The starting design is an 88-residue minibinder that sets its second and third helices against MazF, a bacterial toxin of the MazE/MazF system. Nothing here rests on binding measurements: every structure and every outcome is computed.

Target sequence: MKKLTVTYKQFDVVVVPFPFTDSSATKKRPALIISDATTFNRSIKKSVMAMITTVSHSPWALDVPITDLSSAGLKAKSIIRMKLFTLDDALVIKKIGKLATSDRDKIQKSLQQLFNL

Starting design: HLSPEERERKRKALRKMLLKQLKKAAKYDDQMARRYEAIKREPGYPLEVLIGVGVAVRDKLKKLAKKYPELKEAYRELKAFLKREFGQ

Co-folded model of the target and the binder:
Amino acid sequence: MKKLTVTYKQFDVVVVPFPFTDSSATKKRPALIISDATTFNRSIKKSVMAMITTVSHSPWALDVPITDLSSAGLKAKSIIRMKLFTLDDALVIKKIGKLATSDRDKIQKSLQQLFNL
Amino acid sequence: HLSPEERERKRKALRKMLLKQLKKAAKYDDQMARRYEAIKREPGYPLEVLIGVGVAVRDKLKKLAKKYPELKEAYRELKAFLKREFGQ
């Protein structure tokens, strides 16, 4: 059993192998890891993620702009969208950054509002 | 617009193709081994996820085939399949 597991941590920014818009079915997309590594990701071998997309003319409620793009490994103006999904960590293509601390409070608040917690 | 039946046939065919080529590549690359195990343990991945994985696997096979000639046929097969079935 050599290196058959990979675990991502909350607030890692990763690239995943499918688009969340239908503009290109094969386009790789950034996503934010929102589930906790210790209590969830490591044992399940999966992570819960939120879609990251470029700014668009059709915003969703609770969209969160990313202000520190460099730390997140992003080149274009981007938002975190409450389009949540679970993916096996082994299917993540790569980690490209980590959400800066200055951006984390808003996403935490948006998640609390999404679930009314 | 594919019918639900056509989508499911293509989904199953793509999953089978990916498992075939990932099994071969897993001998040479840890990421490909992890992808093999992930696809194998979850039979229900939607078509859109499998297409995205397929493109990533094809791209990695291209690189691996430069180093490991044993993987050239795997690369060619997956490349042709994705182009023929999905325009990729």

Helix 2 supplies much of the interface. Binder R34 lies along target L4, T5 and V6 and hydrogen-bonds to the backbone of target K3, while binder Q31 bonds to the backbone of target I93. Binder R35, A38 and I39 gather around target L91, joined by Y45 from the following loop. Binder R41 forms a salt bridge with target D88, close to the like charges of target K45 and K46. From helix 3, V49 meets target F18, V53 meets target P17 and L91, and A56 rests on target I93. Each candidate is built on the best design so far, which we call the reference, and is compared with it.

Y45E is likely a wash. The tyrosine rests against target L91, whereas the glutamate only grazes it, and binder R41 picks up a contact with target K45. The ring's packing appears dispensable, but nothing is gained overall, so the starting design remains the reference.

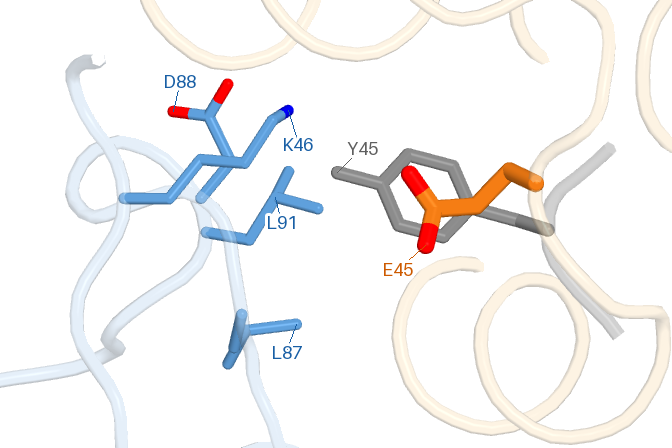
Y45E, with the old side chain in gray, the new one in orange, and target K46, L87, D88 and L91 in blue. Here and below, any dashes link polar atoms that lie close in one sampled model; only those that persist from model to model count as bonds in the text.

Note that A56S is expected to leave the complex essentially unchanged. Serine sits on target I93 as alanine does, although binder I39 loses touch with target L91. There seems to be room for a hydroxyl without any reward for it, and alanine stays.

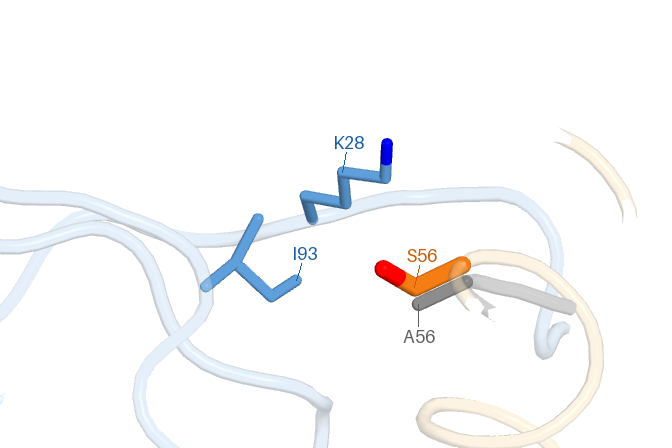
A56S beside target K28 and I93.

In the modelled complex, the Q88N candidate binds about as favorably as the reference. The binder's C-terminal glutamine has no persistent partner, and the shorter asparagine merely brushes target K27. With so little at stake either way, a neutral result is reasonable, and the substitution is not kept.

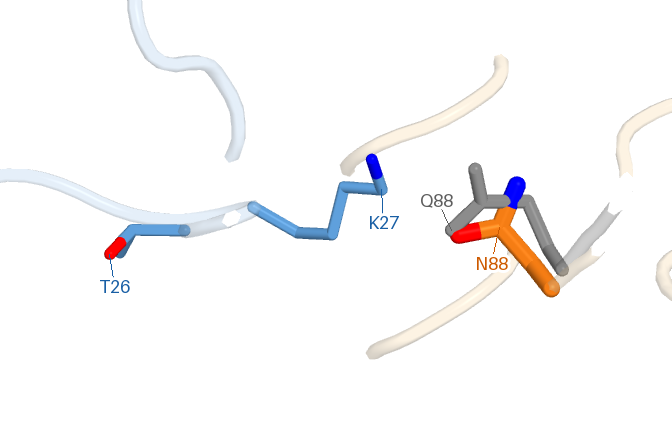
Q88N near target T26 and K27.

Let's take D30E, E42D and V49M together: they are predicted to hurt binding. Position 30 goes from skimming target K3 to lying against target L4, and position 42 engages the target in neither form. M49 exchanges target F18 for P17, P19 and L87. Meanwhile binder R34 lets go of target T5, and binder R41 is no longer near target K45. These contacts do not obviously explain the loss, and no single substitution can be blamed. All three are dropped.

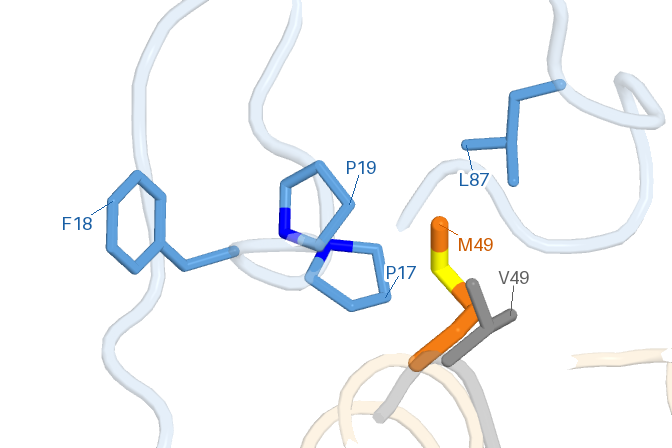
V49M among target P17, F18, P19 and L87.

The computed effect of V49A is reduced engagement relative to the reference. Valine reaches target F18, but alanine manages only a glancing contact with target P17. A lone methyl group is probably too small to cover this hydrophobic patch, so valine remains.

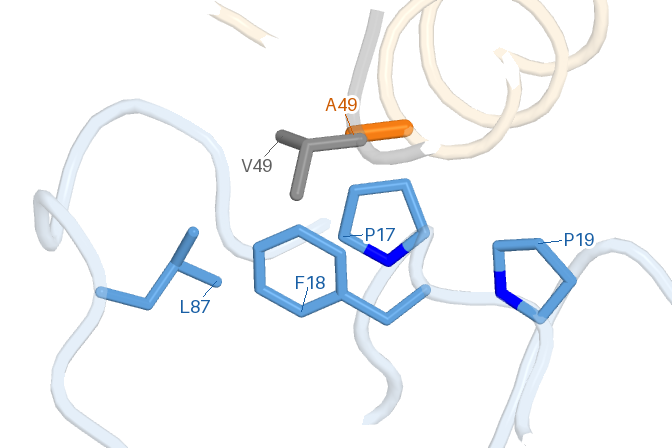
V49A with target P17, F18, P19 and L87.

R41D is likely a setback. The salt bridge to target D88 disappears, and the short aspartate finds no lasting partner, even with target lysines nearby. Binder Y45 gains contact with target L87 and a bond to the backbone of target D88. Further up the helix, however, binder Q31 and R34 both lose their backbone hydrogen bonds, and R34 comes off target L4. The charge reversal may therefore disturb how the whole helix sits, and it is discarded.

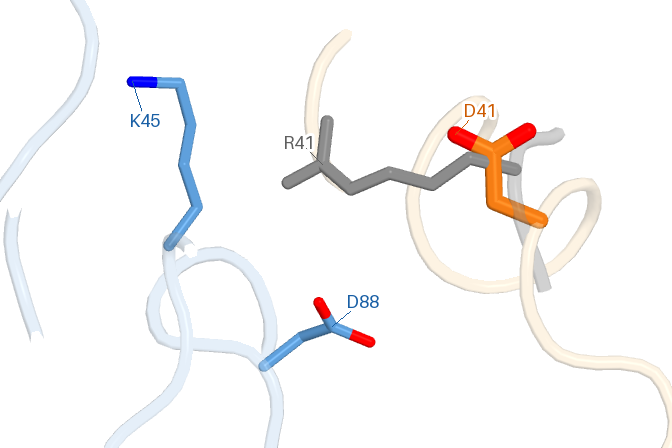
R41D alongside target K45 and D88.

R35M is expected to strengthen the complex. Both side chains lie against target L91, but methionine does so without bringing a charge up to a leucine, which plausibly makes it the better match. Binder Y45 also gains a hydrogen bond to target D88, and binder R41 is relieved of its closeness to target K45. This candidate becomes the reference.

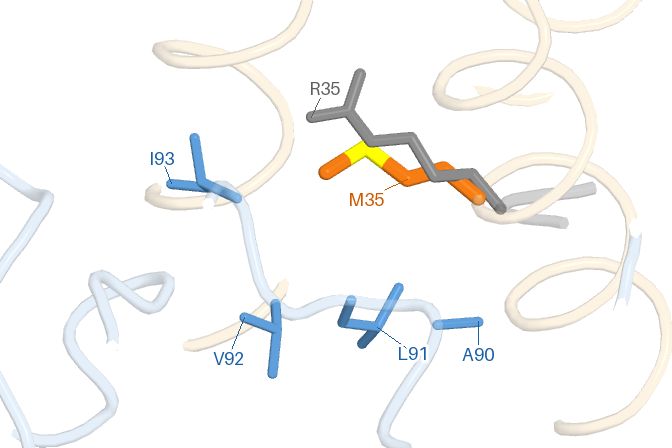
R35M next to target A90, L91, V92 and I93.

When the complex is modelled with I51V, it binds about as well as the reference. Either branched side chain leans on target K27, so isoleucine's extra carbon seems to add little. The reference keeps I51.

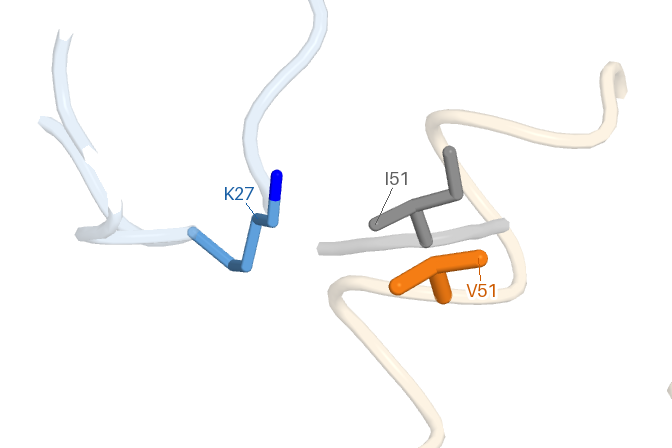
I51V beside target K27.

Consider Q31K, A38N and V49K, which together are predicted to hurt binding severely. In the reference, Q31 bonds to the backbone of target I93, A38 lightly meets target D88, A90 and L91, and V49 now rests on target P19. The candidate cannot be placed reliably on the target, so there are no new contacts to read. Putting polar and charged groups against largely nonpolar surface is a plausible cause, but the three effects cannot be separated. None goes forward.

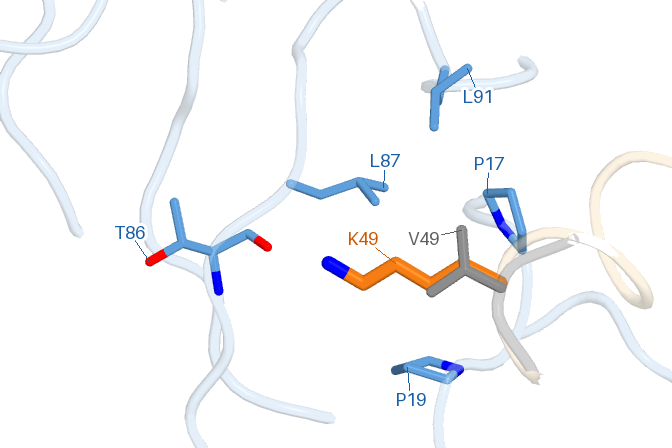
V49K, laid onto the earlier design's pose, with target P17, P19, T86, L87 and L91.

For Y45H, predicted target engagement improves on the reference. The histidine's own contacts do not explain this, since it gives up tyrosine's hydrogen bond to target D88 and its packing on target L91, and only just reaches either. The benefit may lie nearby, where binder E42 now forms a salt bridge with target K46, even though binder R41 again approaches target K45. Y45H joins R35M in the reference.

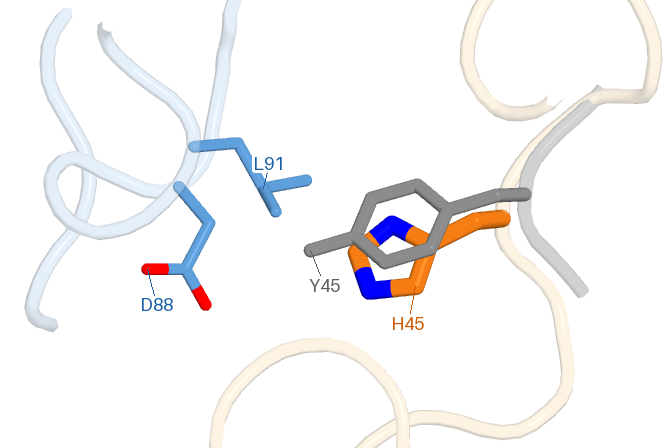
Y45H near target D88 and L91.

The combination of H45R, V49L and I51L is likely an improvement. R45 turns a faint contact with target D88 into a salt bridge, at the price of sitting near target K46, while binder R41 gives up its own bridge to that aspartate. L49 keeps the contact valine currently has with target L87 and adds target P17, and L51 settles onto target K27, which isoleucine only skims in this reference. Binder V53 loses target L91. Fuller hydrophobic coverage and the relocated salt bridge could both contribute, so the credit belongs to the set. All three enter the reference.

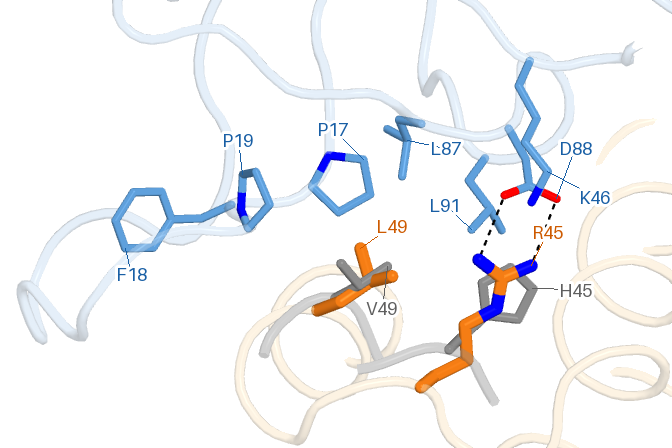
V49L and H45R with target P17, F18, P19, K46, L87, D88 and L91.

Note that R34W is expected to weaken the complex. Tryptophan still covers target L4, T5 and V6 and even adds target A90, but the hydrogen bond moves from the backbone of target K3 to that of L4. The extra packing apparently does not replace what arginine offers, perhaps a long, flexible reach to K3. Arginine is retained.

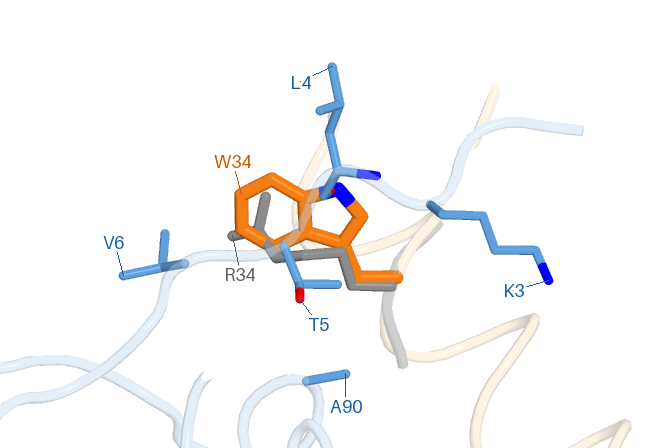
R34W against target K3, L4, T5, V6 and A90.

In the computed complex, the candidate carrying Q31L, L51Y and G52F binds less favorably than the reference. L31 touches target I93 but cannot make the bonds that glutamine now forms to the backbone of target V92 and I93. Y51 stays on target K27, and F52 spreads over target P17, F18, P19 and K27, where glycine makes hardly any contact. Elsewhere, binder R34, L49 and Q88 lose target T5, P17 and K27, respectively. The missing hydrogen bonds or crowding by the new rings could be responsible, and the set is left behind.

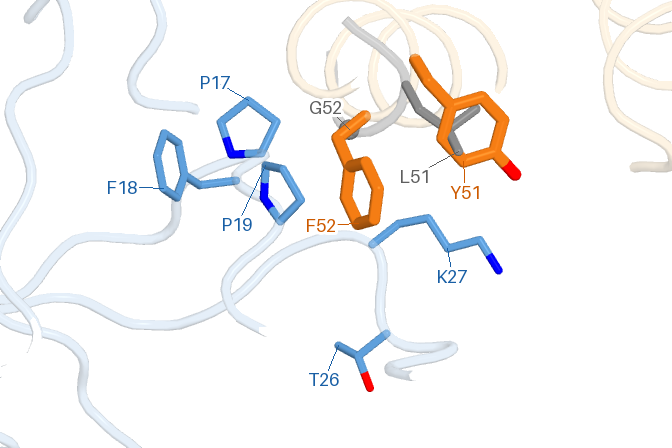
G52F and L51Y beside target P17, F18, P19, T26 and K27.

Let's turn to R34T, which is predicted to hurt binding badly. Threonine bonds to the backbone of target L4 and touches target A90, but forfeits both the bond to target K3 and the packing along target L4, T5 and V6. Tryptophan preserves that packing and suffers less, which suggests that arginine's long stem and its polar tip each matter. The reference stands.

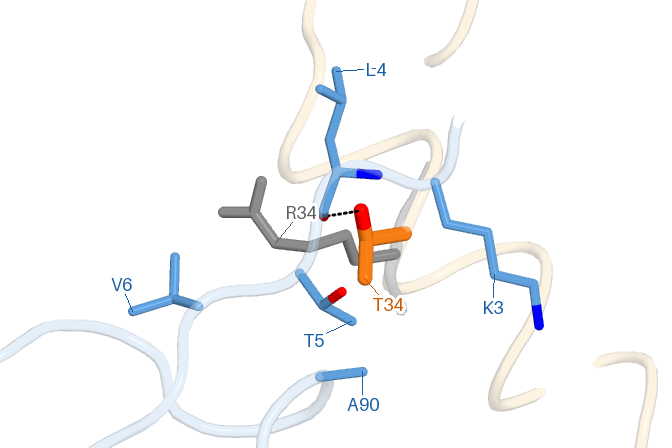
R34T with target K3, L4, T5, V6 and A90.

The modelled effect of Q31E is weaker engagement than the reference. Glutamate has nearly the same shape as glutamine, yet the bonds to the backbone of target V92 and I93 give way to marginal contact. The likely reason is that a carboxylate lacks the amide's hydrogen-bond donor and faces backbone carbonyls poorly. Glutamine stays.

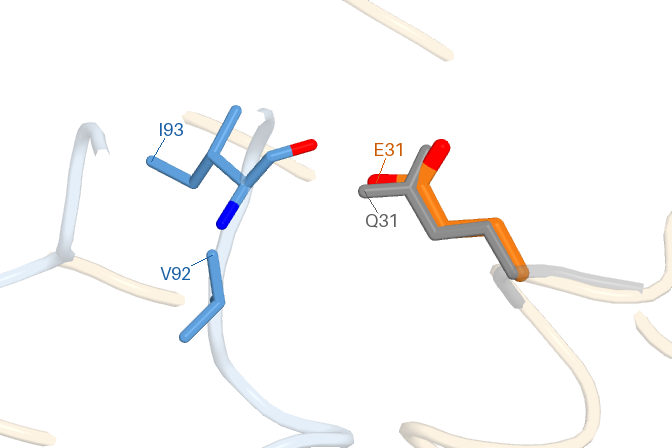
Q31E next to target V92 and I93.

V53R is likely a major setback. Valine sits against target P17, whereas the arginine candidate yields no dependable binding arrangement. Presumably a long, charged side chain cannot be accommodated on this nonpolar surface, though there are no contacts to confirm it. The substitution is rejected.

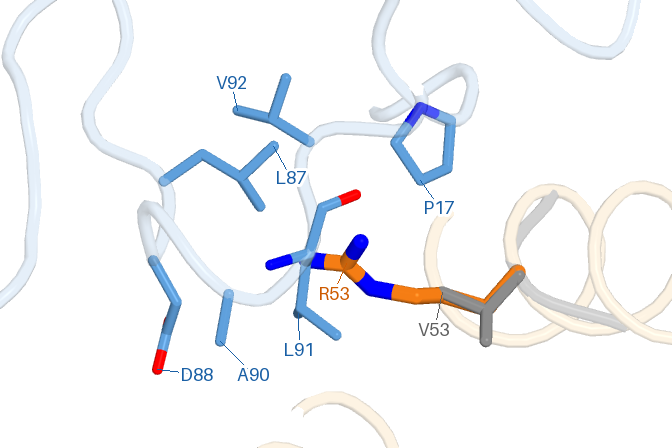
V53R, laid onto the earlier design's pose, with target P17, L87, D88, A90, L91 and V92.

The best design overall carries R35M, Y45R (by way of histidine), V49L and I51L. It is predicted to bind far better than the starting design, and its interface is modelled with confidence.

Final design: HLSPEERERKRKALRKMLLKQLKKAAKYDDQMARMYEAIKREPGRPLELLLGVGVAVRDKLKKLAKKYPELKEAYRELKAFLKREFGQ

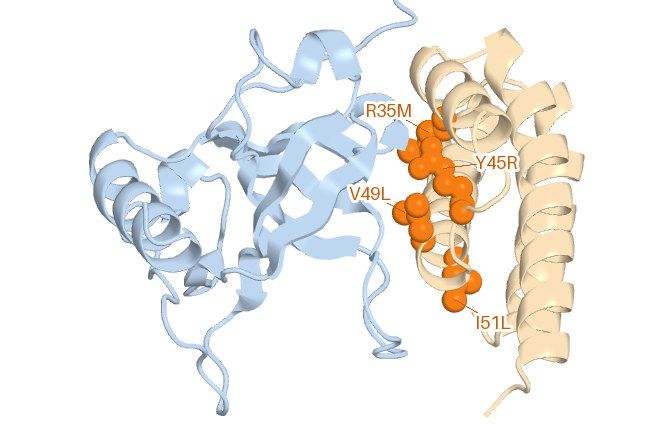
The whole final complex, with the target in pale blue, the binder in pale orange and the side chains that differ from the start as orange spheres.

Against MazF, the predictions favor a nonpolar center flanked by specific polar contacts. Binder M35, A38 and I39 cover target L91, with methionine preferred to arginine at 35. On helix 3, medium-sized aliphatic side chains suit the surface: L49 on target P17 and L87, V53 on target P17, and L51 and V55 along target K27, with the small A56 on target I93. On one flank, the target's backbone calls for a glutamine amide at binder position 31 and an arginine at 34. On the other, binder E42 pairs with target K46 and binder R45 with target D88, although R45 and the two leucines are supported only as a group.

The predictions argue against replacing binder Q31 or R34, shrinking position 49 to alanine, putting aspartate at 41 or introducing arginine at 53. Conservative changes at binder positions 51, 56 and 88 appear tolerated without benefit when made alone. Added aromatic bulk is disfavored in the candidates that also give up an existing hydrogen bond to the target's backbone, so new packing is best sought with those bonds intact.